Tuning a nanobody against a Pcc1-like KEOPS subunit

The target is a Pcc1-like subunit of the KEOPS complex from Halobaculum. Its site is a mostly helical surface with an adjoining loop, where small and hydrophobic side chains lie among charged ones.

Target sequence: MPAPDAYDHRAVLRFPYPDQRRASVVHGAIAVEVGDIDDERSTAAVDRAGDTVEVTVRARDLVALRAGVNTWTRLVETAETVAATAER

Starting nanobody: EVQLVESGGGVVQPGGSLRLSCAASGSTSGIILMAWYRQAPGKQRELVALINRKDWTYSADSVKGRFTISRVNAKDTVYLQMNSLRPEDTALYYCYMLLLRSGRPLQYWGQGTLVTVSS

Here is the predicted structure of the unmutated complex.
Amino acid sequence: MPAPDAYDHRAVLRFPYPDQRRASVVHGAIAVEVGDIDDERSTAAVDRAGDTVEVTVRARDLVALRAGVNTWTRLVETAETVAATAER
Amino acid sequence: EVQLVESGGGVVQPGGSLRLSCAASGSTSGIILMAWYRQAPGKQRELVALINRKDWTYSADSVKGRFTISRVNAKDTVYLQMNSLRPEDTALYYCYMLLLRSGRPLQYWGQGTLVTVSS
């Protein structure tokens, strides 16, 4: 059987914001996709600490890790436009 | 693909109430969140409130305690209950939807519904 730690590759993405309001909006927008984007090859967790949103991507190999990082980065960028539109 | 249609705007006196509705039509699978924005004359568009697919909500400080966002999941309809209205709430209110389809974020806007608060 494979080892219990099948997701041997990890990336932590940190997204700092000017205030807790923006971080909260970004977090709220992307947290619903936890579990929905996952597949056999990767998984992710999303957390917020004050003004920073963290996305942790774990994957079985570097190809899957890169794909997961790209997907979550794109989602965060869109969520940022939601928060930024409020300040324009 | 997706069209958002707002309704419920109108003219009310200060202290009054209105309920805005936004109905989505078309294919709405993959909804991340729906939101209400507003734009007053001469000002930038601002986020008023949002609700995500799991019913987490956010409201701007200027409306907190007065406006409540809610939705009906089966209908892809979002509401904004606006109480204790003030003249500074006068604006064109827009519905917004964010969804994820095949790994791509898609954004949709309604045409807006006008709310006027005046004596």

Every structure and outcome here is a computed prediction, and none has been tested experimentally. Numbering is sequential along each chain rather than an antibody scheme, and all mutations are in the binder. Initially, CDR1 touches target Ala29 and Val32, CDR2 stretches from target Arg21 to the acidic Glu33 and Asp36, and CDR3 meets the helix bearing Arg74, Thr78 and Val82. This design is the running best until a variant beats it.

All told, the Leu50Tyr + Leu98Val variant is predicted to bind far more weakly. Leu50 in CDR2 grazes target Val25 and Val82, while Leu98 in CDR3 rests on target Thr78. The variant has no reliable pose, so we cannot tell whether the added bulk at 50 or the shorter side chain at 98 is responsible.

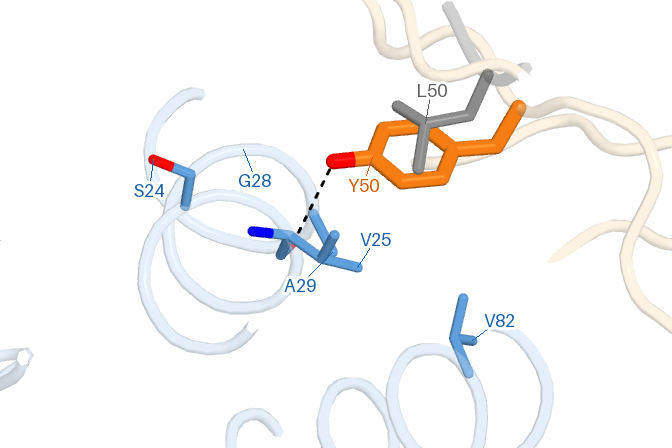
Leu50Tyr near target Val25, Ala29 and Val82, with the old side chain gray, the new one orange and target residues blue. In every panel, a dashed line is a polar contact in that particular model; the text counts only contacts that most of the models share.

Per the model, Gly103Trp + Pro105His probably impairs recognition severely. In CDR3, Gly103 brushes target Arg74, and Pro105 lies against target Arg74 and Thr78. No dependable pose remains. Glycine and proline both shape a backbone in unusual ways, so replacing them may distort the loop.

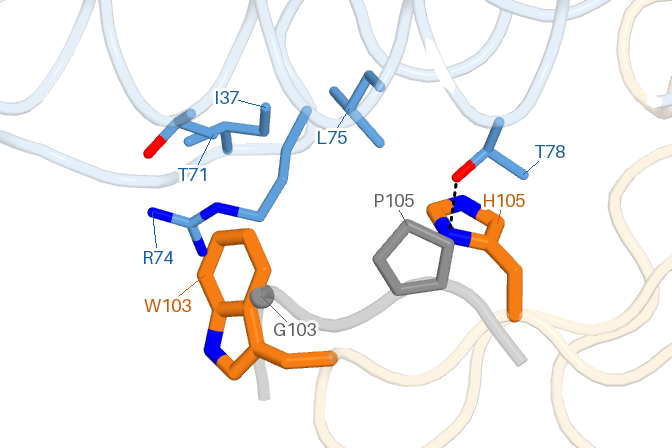
Gly103Trp + Pro105His beside target Thr71, Arg74 and Thr78.

Leu98Thr leaves predicted binding about unchanged and is not kept. Threonine still packs against target Thr78, so a smaller, more polar residue seems tolerable here. Elsewhere, binder Leu50 settles onto target Val82 while binder Ile32 leaves target Ala29.

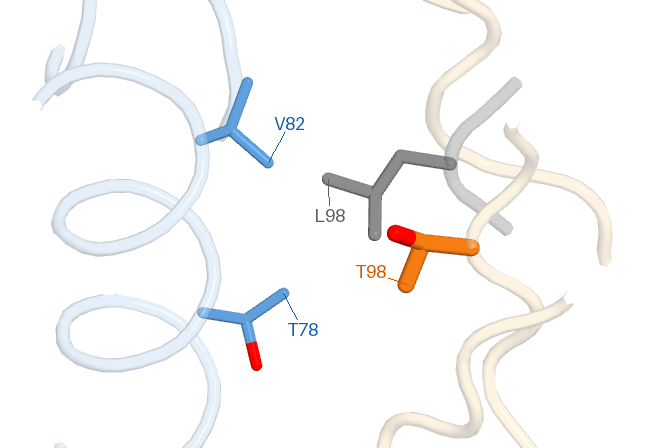
Leu98Thr with target Thr78 and Val82.

On balance, the Gln107Leu variant is expected to bind more weakly. This CDR3 glutamine only skims target Thr78 and Thr81, and leucine skims just Thr78. It adds hydrophobic surface without finding real packing, but such faint contacts hardly explain the loss.

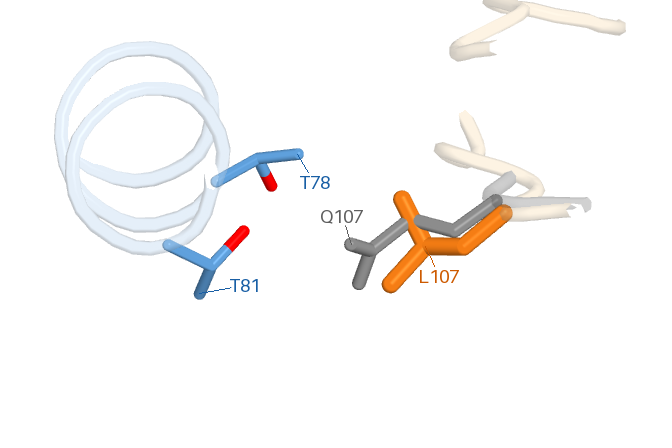
Gln107Leu near target Thr78 and Thr81.

By the model's account, Leu50Thr + Tyr58Met probably does major harm to recognition. Both are in CDR2, where Tyr58 lays its ring against target Arg21 and Val25. The variant cannot be placed with confidence. Losing that flat ring could matter, as could putting a hydroxyl near the target's valines at position 50.

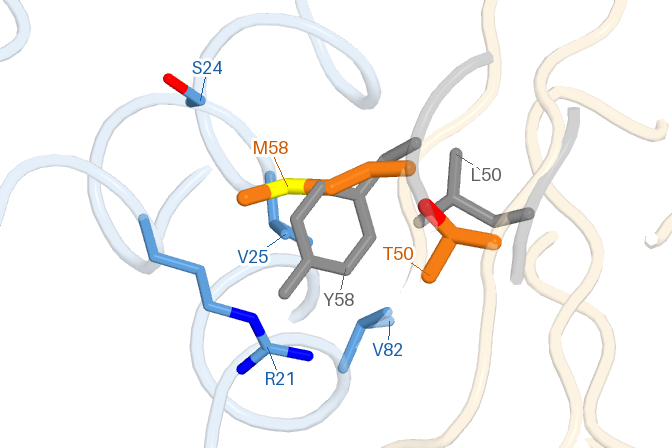
Leu50Thr + Tyr58Met with target Arg21, Val25 and Val82.

Asn52Ser + Gly103Asp sharply weakens predicted binding. Asn52 in CDR2 hydrogen-bonds to the backbone of target Gly28 and packs against target Val32. Serine may be too short for that bond, and aspartate adds charge and restricts the backbone at 103. With no trustworthy pose, both remain guesses.

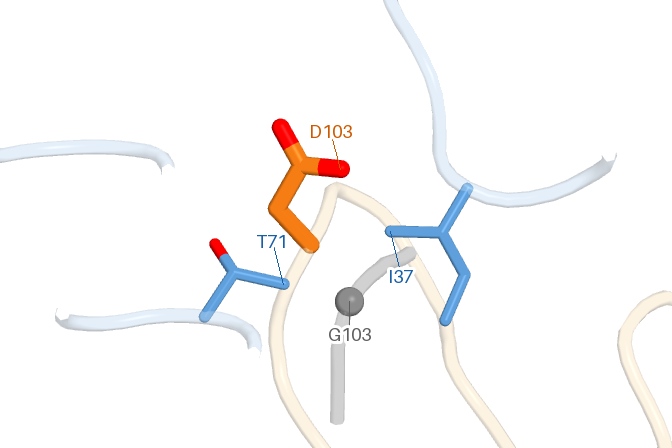
Gly103Asp near target Ile37 and Thr71.

Overall, the Tyr58Gly + Tyr96Asp variant is computed to bind much more weakly, and its placement is uncertain. It removes the ring on target Arg21 and Val25 along with the CDR3 ring on target Val82. Stripping that packing and putting a charge beside a valine are both plausible costs.

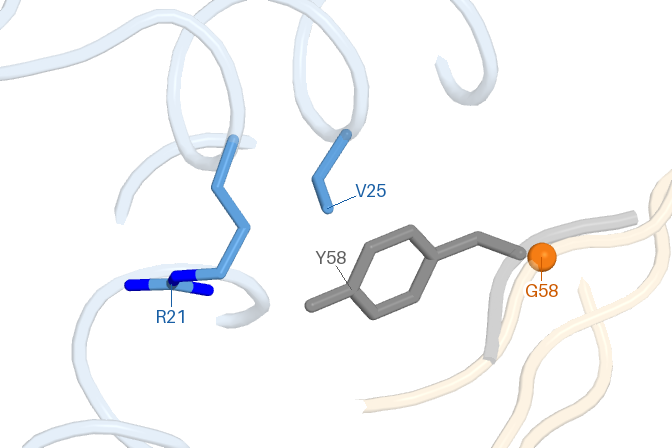
Tyr58Gly near target Arg21 and Val25, with the variant laid onto the earlier design's pose.

Per the model, Leu98Val probably enhances recognition, and it becomes the running best. Valine keeps the contact with target Thr78. Binder Leu50 now packs on target Val82, and binder Arg53 on target Glu33 and Asp36. Meanwhile, binder Ile32 leaves target Ala29, and framework Tyr37 loses its hydrogen bond to the target Val82 backbone. A shorter side chain may let the surfaces reseat. Similarly sized threonine was merely neutral, so being nonpolar may help too. This also casts suspicion on Leu50Tyr in the first variant.

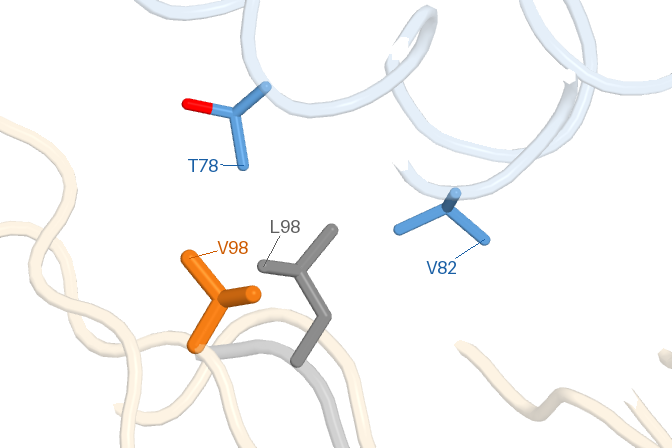
Leu98Val with target Thr78 and Val82.

Asn52Trp + Trp56Arg greatly weakens modelled binding, leaving no convincing pose. Both CDR2 residues meet target Gly28, Asn52 through its hydrogen bond and Trp56 through packing. A glycine exposes the helix backbone, which suits a small polar group or a flat ring. Bulk at 52 and a flexible cation at 56 may each fit poorly there.

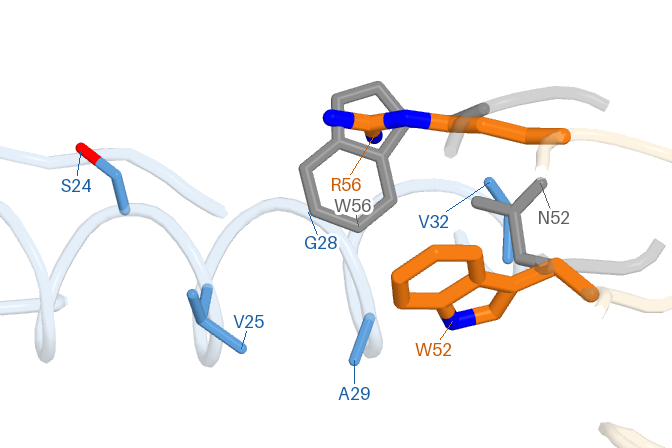
Asn52Trp + Trp56Arg around target Gly28, Ala29 and Val32.

Taken together, Leu33Ile + Asn52Ser gives a variant predicted to bind more weakly. In CDR1, Ile33 only grazes target Ala29, which leucine packed against. Ser52 still touches target Val32 but lacks the bond to target Gly28. Binder Lys54 gains a salt bridge to target Asp36, while binder Arg53 loses packing on target Glu33 and binder Tyr58 loses a hydrogen bond to target Arg21. Each mutation gives something up, so either could be the cause.

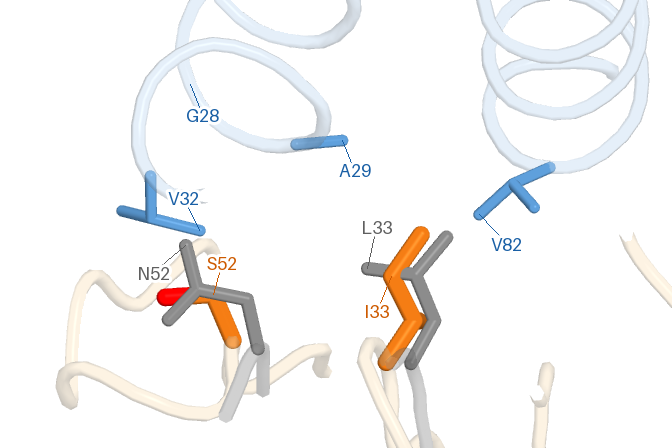
Leu33Ile + Asn52Ser with target Gly28, Ala29 and Val32.

According to the model, Arg104Gln probably leaves recognition intact. Arg104 in CDR3 packs against target Arg74 despite their like charges. Glutamine keeps the packing and adds a hydrogen bond to it, and framework Asp61 forms a salt bridge with target Arg21. These contacts look favorable and do not explain the flat result. Arg104 stays.

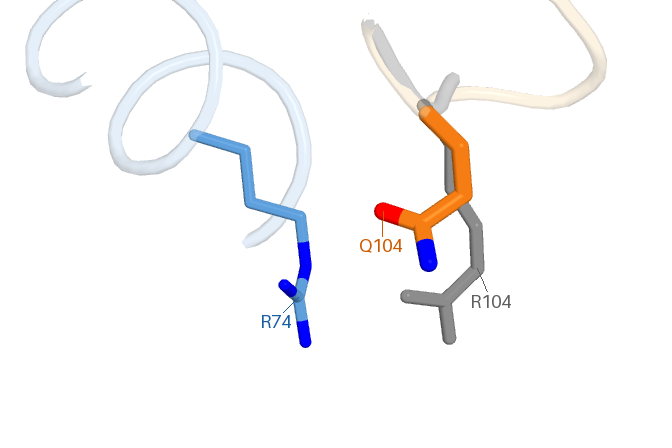
Arg104Gln beside target Arg74.

Tyr58Ile + Leu100Tyr weakens predicted binding drastically. In the running best, Tyr58 hydrogen-bonds to target Arg21 and covers target Val25 and Ala86, while CDR3 Leu100 touches target Ile37. The variant has no credible pose. Again the ring at 58 is gone, though crowding at 100 could also be responsible.

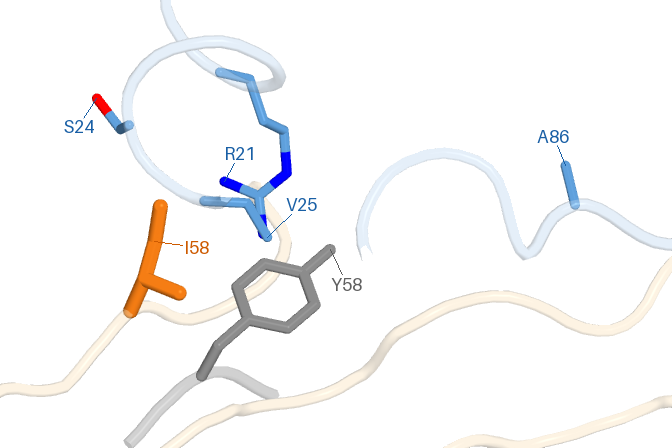
Tyr58Ile near target Arg21, Val25 and Ala86.

All told, the Arg53Ser + Tyr58Phe variant is predicted to bind more strongly, and both mutations join the running best. In CDR2, Arg53 had salt bridges to target Glu33 and Asp36 and a hydrogen bond to the target Val32 backbone, whereas serine just hydrogen-bonds to Asp36. Phe58 loses the hydroxyl's bond but packs on target Arg21, Val25 and Ala86. Binder Leu47, Lys54 and Leu100 gain packing on target Thr85, Glu33 and Thr71 respectively, while binder Ile32 leaves target Glu33 and binder Leu50 leaves target Val82. The credit cannot be divided, but the salt bridges and hydroxyl both appear dispensable.

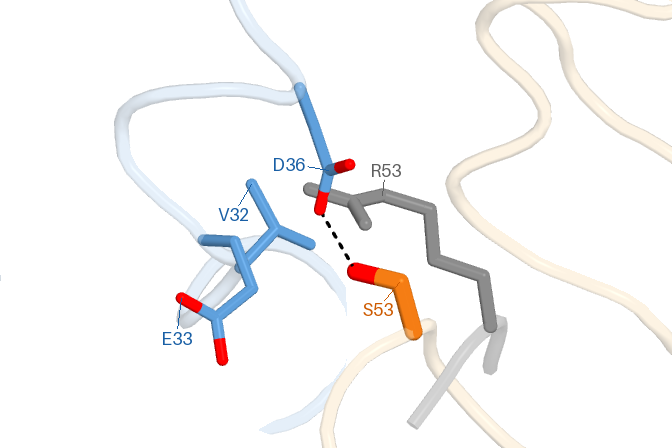
Arg53Ser with target Val32, Glu33 and Asp36.

Per the model, Lys54Ala probably makes little difference to recognition, and it is not adopted. This CDR2 lysine lies against target Val32 and Glu33, and alanine retains only the Val32 contact. A positive charge near this acidic loop seems to contribute little.

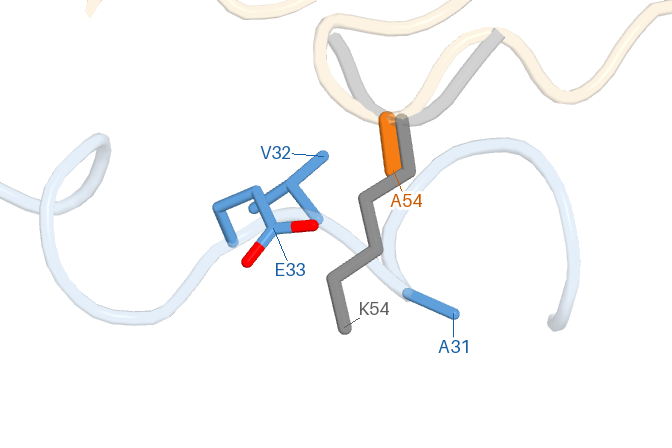
Lys54Ala beside target Val32 and Glu33.

Leu50Tyr on its own severely weakens computed binding. Leucine makes only light contact with target Val25 and Val82, yet tyrosine leaves no reliable pose. Light contact need not mean spare room: a large ring with a hydroxyl may simply not fit between the two proteins.

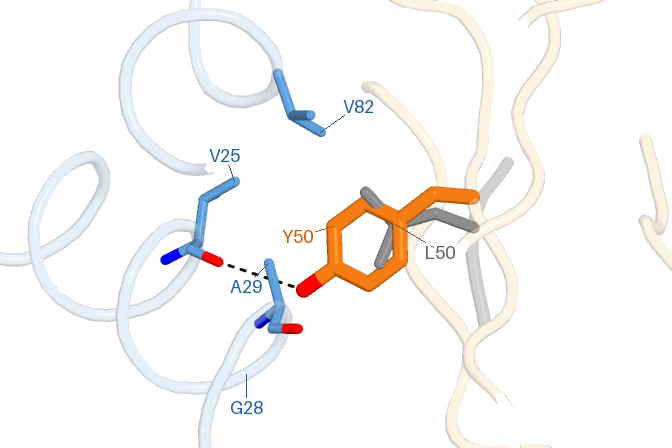
Leu50Tyr among target Val25, Gly28, Ala29 and Val82.

In all, the Asn52Tyr variant is expected to bind far more weakly. In the running best, the asparagine hydrogen-bonds to the backbone of target Gly28 and Ala31. With tyrosine the pose becomes uncertain, suggesting that a compact amide suits this spot and a long aromatic side chain cannot stand in for it.

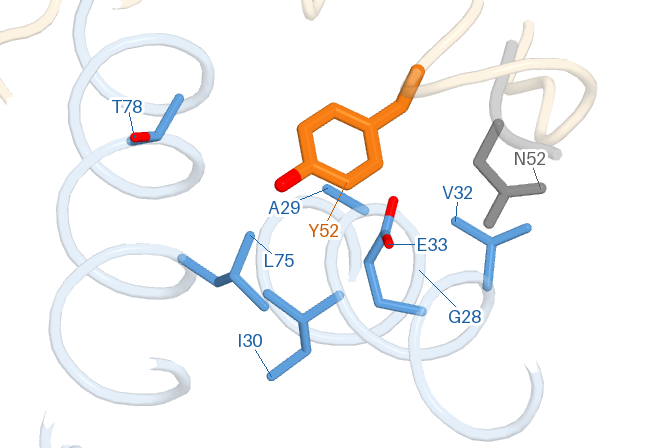
Asn52Tyr near target Gly28, Ala29 and Val32.

In the model, Leu33Phe + Gln107Val probably improves recognition, and the pair enters the running best. Phe33 keeps the contact with target Ala29 and also reaches target Val82, while Val107, like glutamine, only brushes target Thr78. Binder Ile32 gains packing on target Ile30 and Val32, and framework Leu47 on target Val82, though binder Ser53 loses its bond to target Asp36. A ring bridging two hydrophobic residues is an appealing explanation, but neither mutation is tested alone.

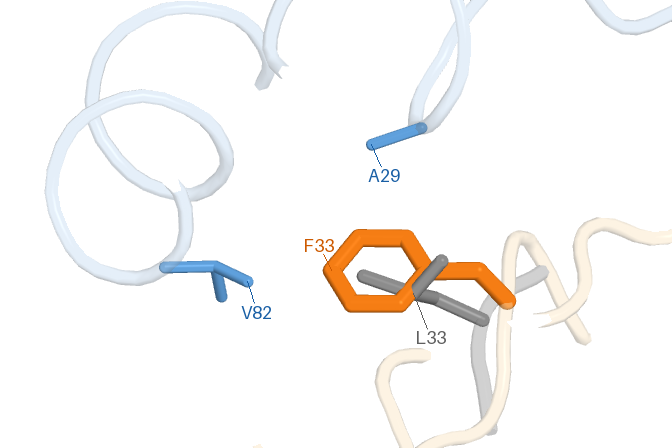
Leu33Phe with target Ala29 and Val82.

Leu50Val + Asn52Leu greatly weakens predicted binding and yields no dependable pose. Leu50 now rests on target Ala29, which valine may not reach. Leucine at 52 is close to asparagine in size but has no side-chain group to bond with the target Gly28 backbone. Either loss could account for the result.

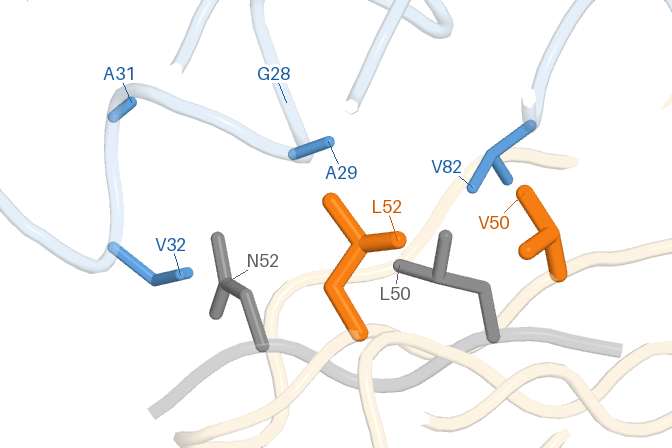
Leu50Val + Asn52Leu near target Gly28, Ala29 and Val32.

The best design overall carries Leu33Phe + Arg53Ser + Tyr58Phe + Leu98Val + Gln107Val. It is predicted to bind far better than the start, with a confidently modelled interface.

Its sequence: EVQLVESGGGVVQPGGSLRLSCAASGSTSGIIFMAWYRQAPGKQRELVALINSKDWTFSADSVKGRFTISRVNAKDTVYLQMNSLRPEDTALYYCYMVLLRSGRPLVYWGQGTLVTVSS

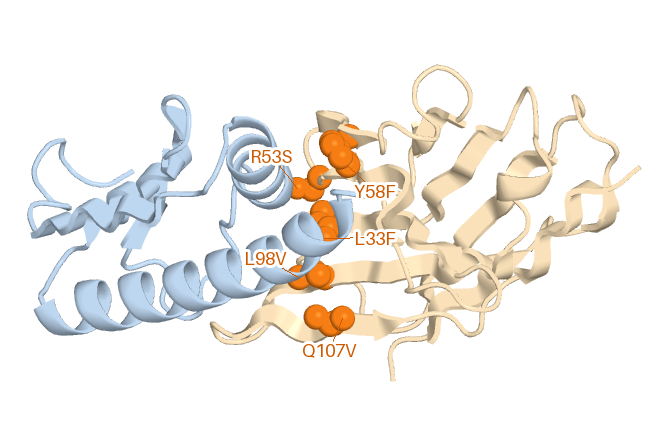
The whole final complex, with the target pale blue, the binder pale orange and side chains that differ from the start as orange spheres.

The predictions favor well-fitted hydrophobic side chains across this target's helices. Binder Phe33 and Leu50 cover target Ala29, while Phe33, Leu47 and Tyr96 gather around target Val82. Position 58 seems to want an aromatic ring over target Val25 and Ala86, with no need for a hydroxyl. Position 98 does best with compact, nonpolar valine against target Thr78. Binder Leu100 and Pro105 meet the target around Thr71, Arg74 and Leu75, though these positions, like 96, were only changed in pairs.

Among polar contacts, the predictions most clearly favor Asn52 bonding to the target Gly28 backbone, since every variant replacing it fares worse. In the final model, binder Tyr37 and Leu47 also hydrogen-bond to target Thr85, binder Asp61 pairs with target Arg21, and the CDR3 backbone bonds to target Asp38, Thr71 and Arg74. Positive charge at 53, 54 or 104 appears optional.

The clearest thing to avoid, by these predictions, is tyrosine at 50 or 52, and leucine at 107 is also unfavorable. Shrinking Leu50, removing the ring at 58 and replacing Gly103 all deserve caution, although that evidence comes only from paired mutations.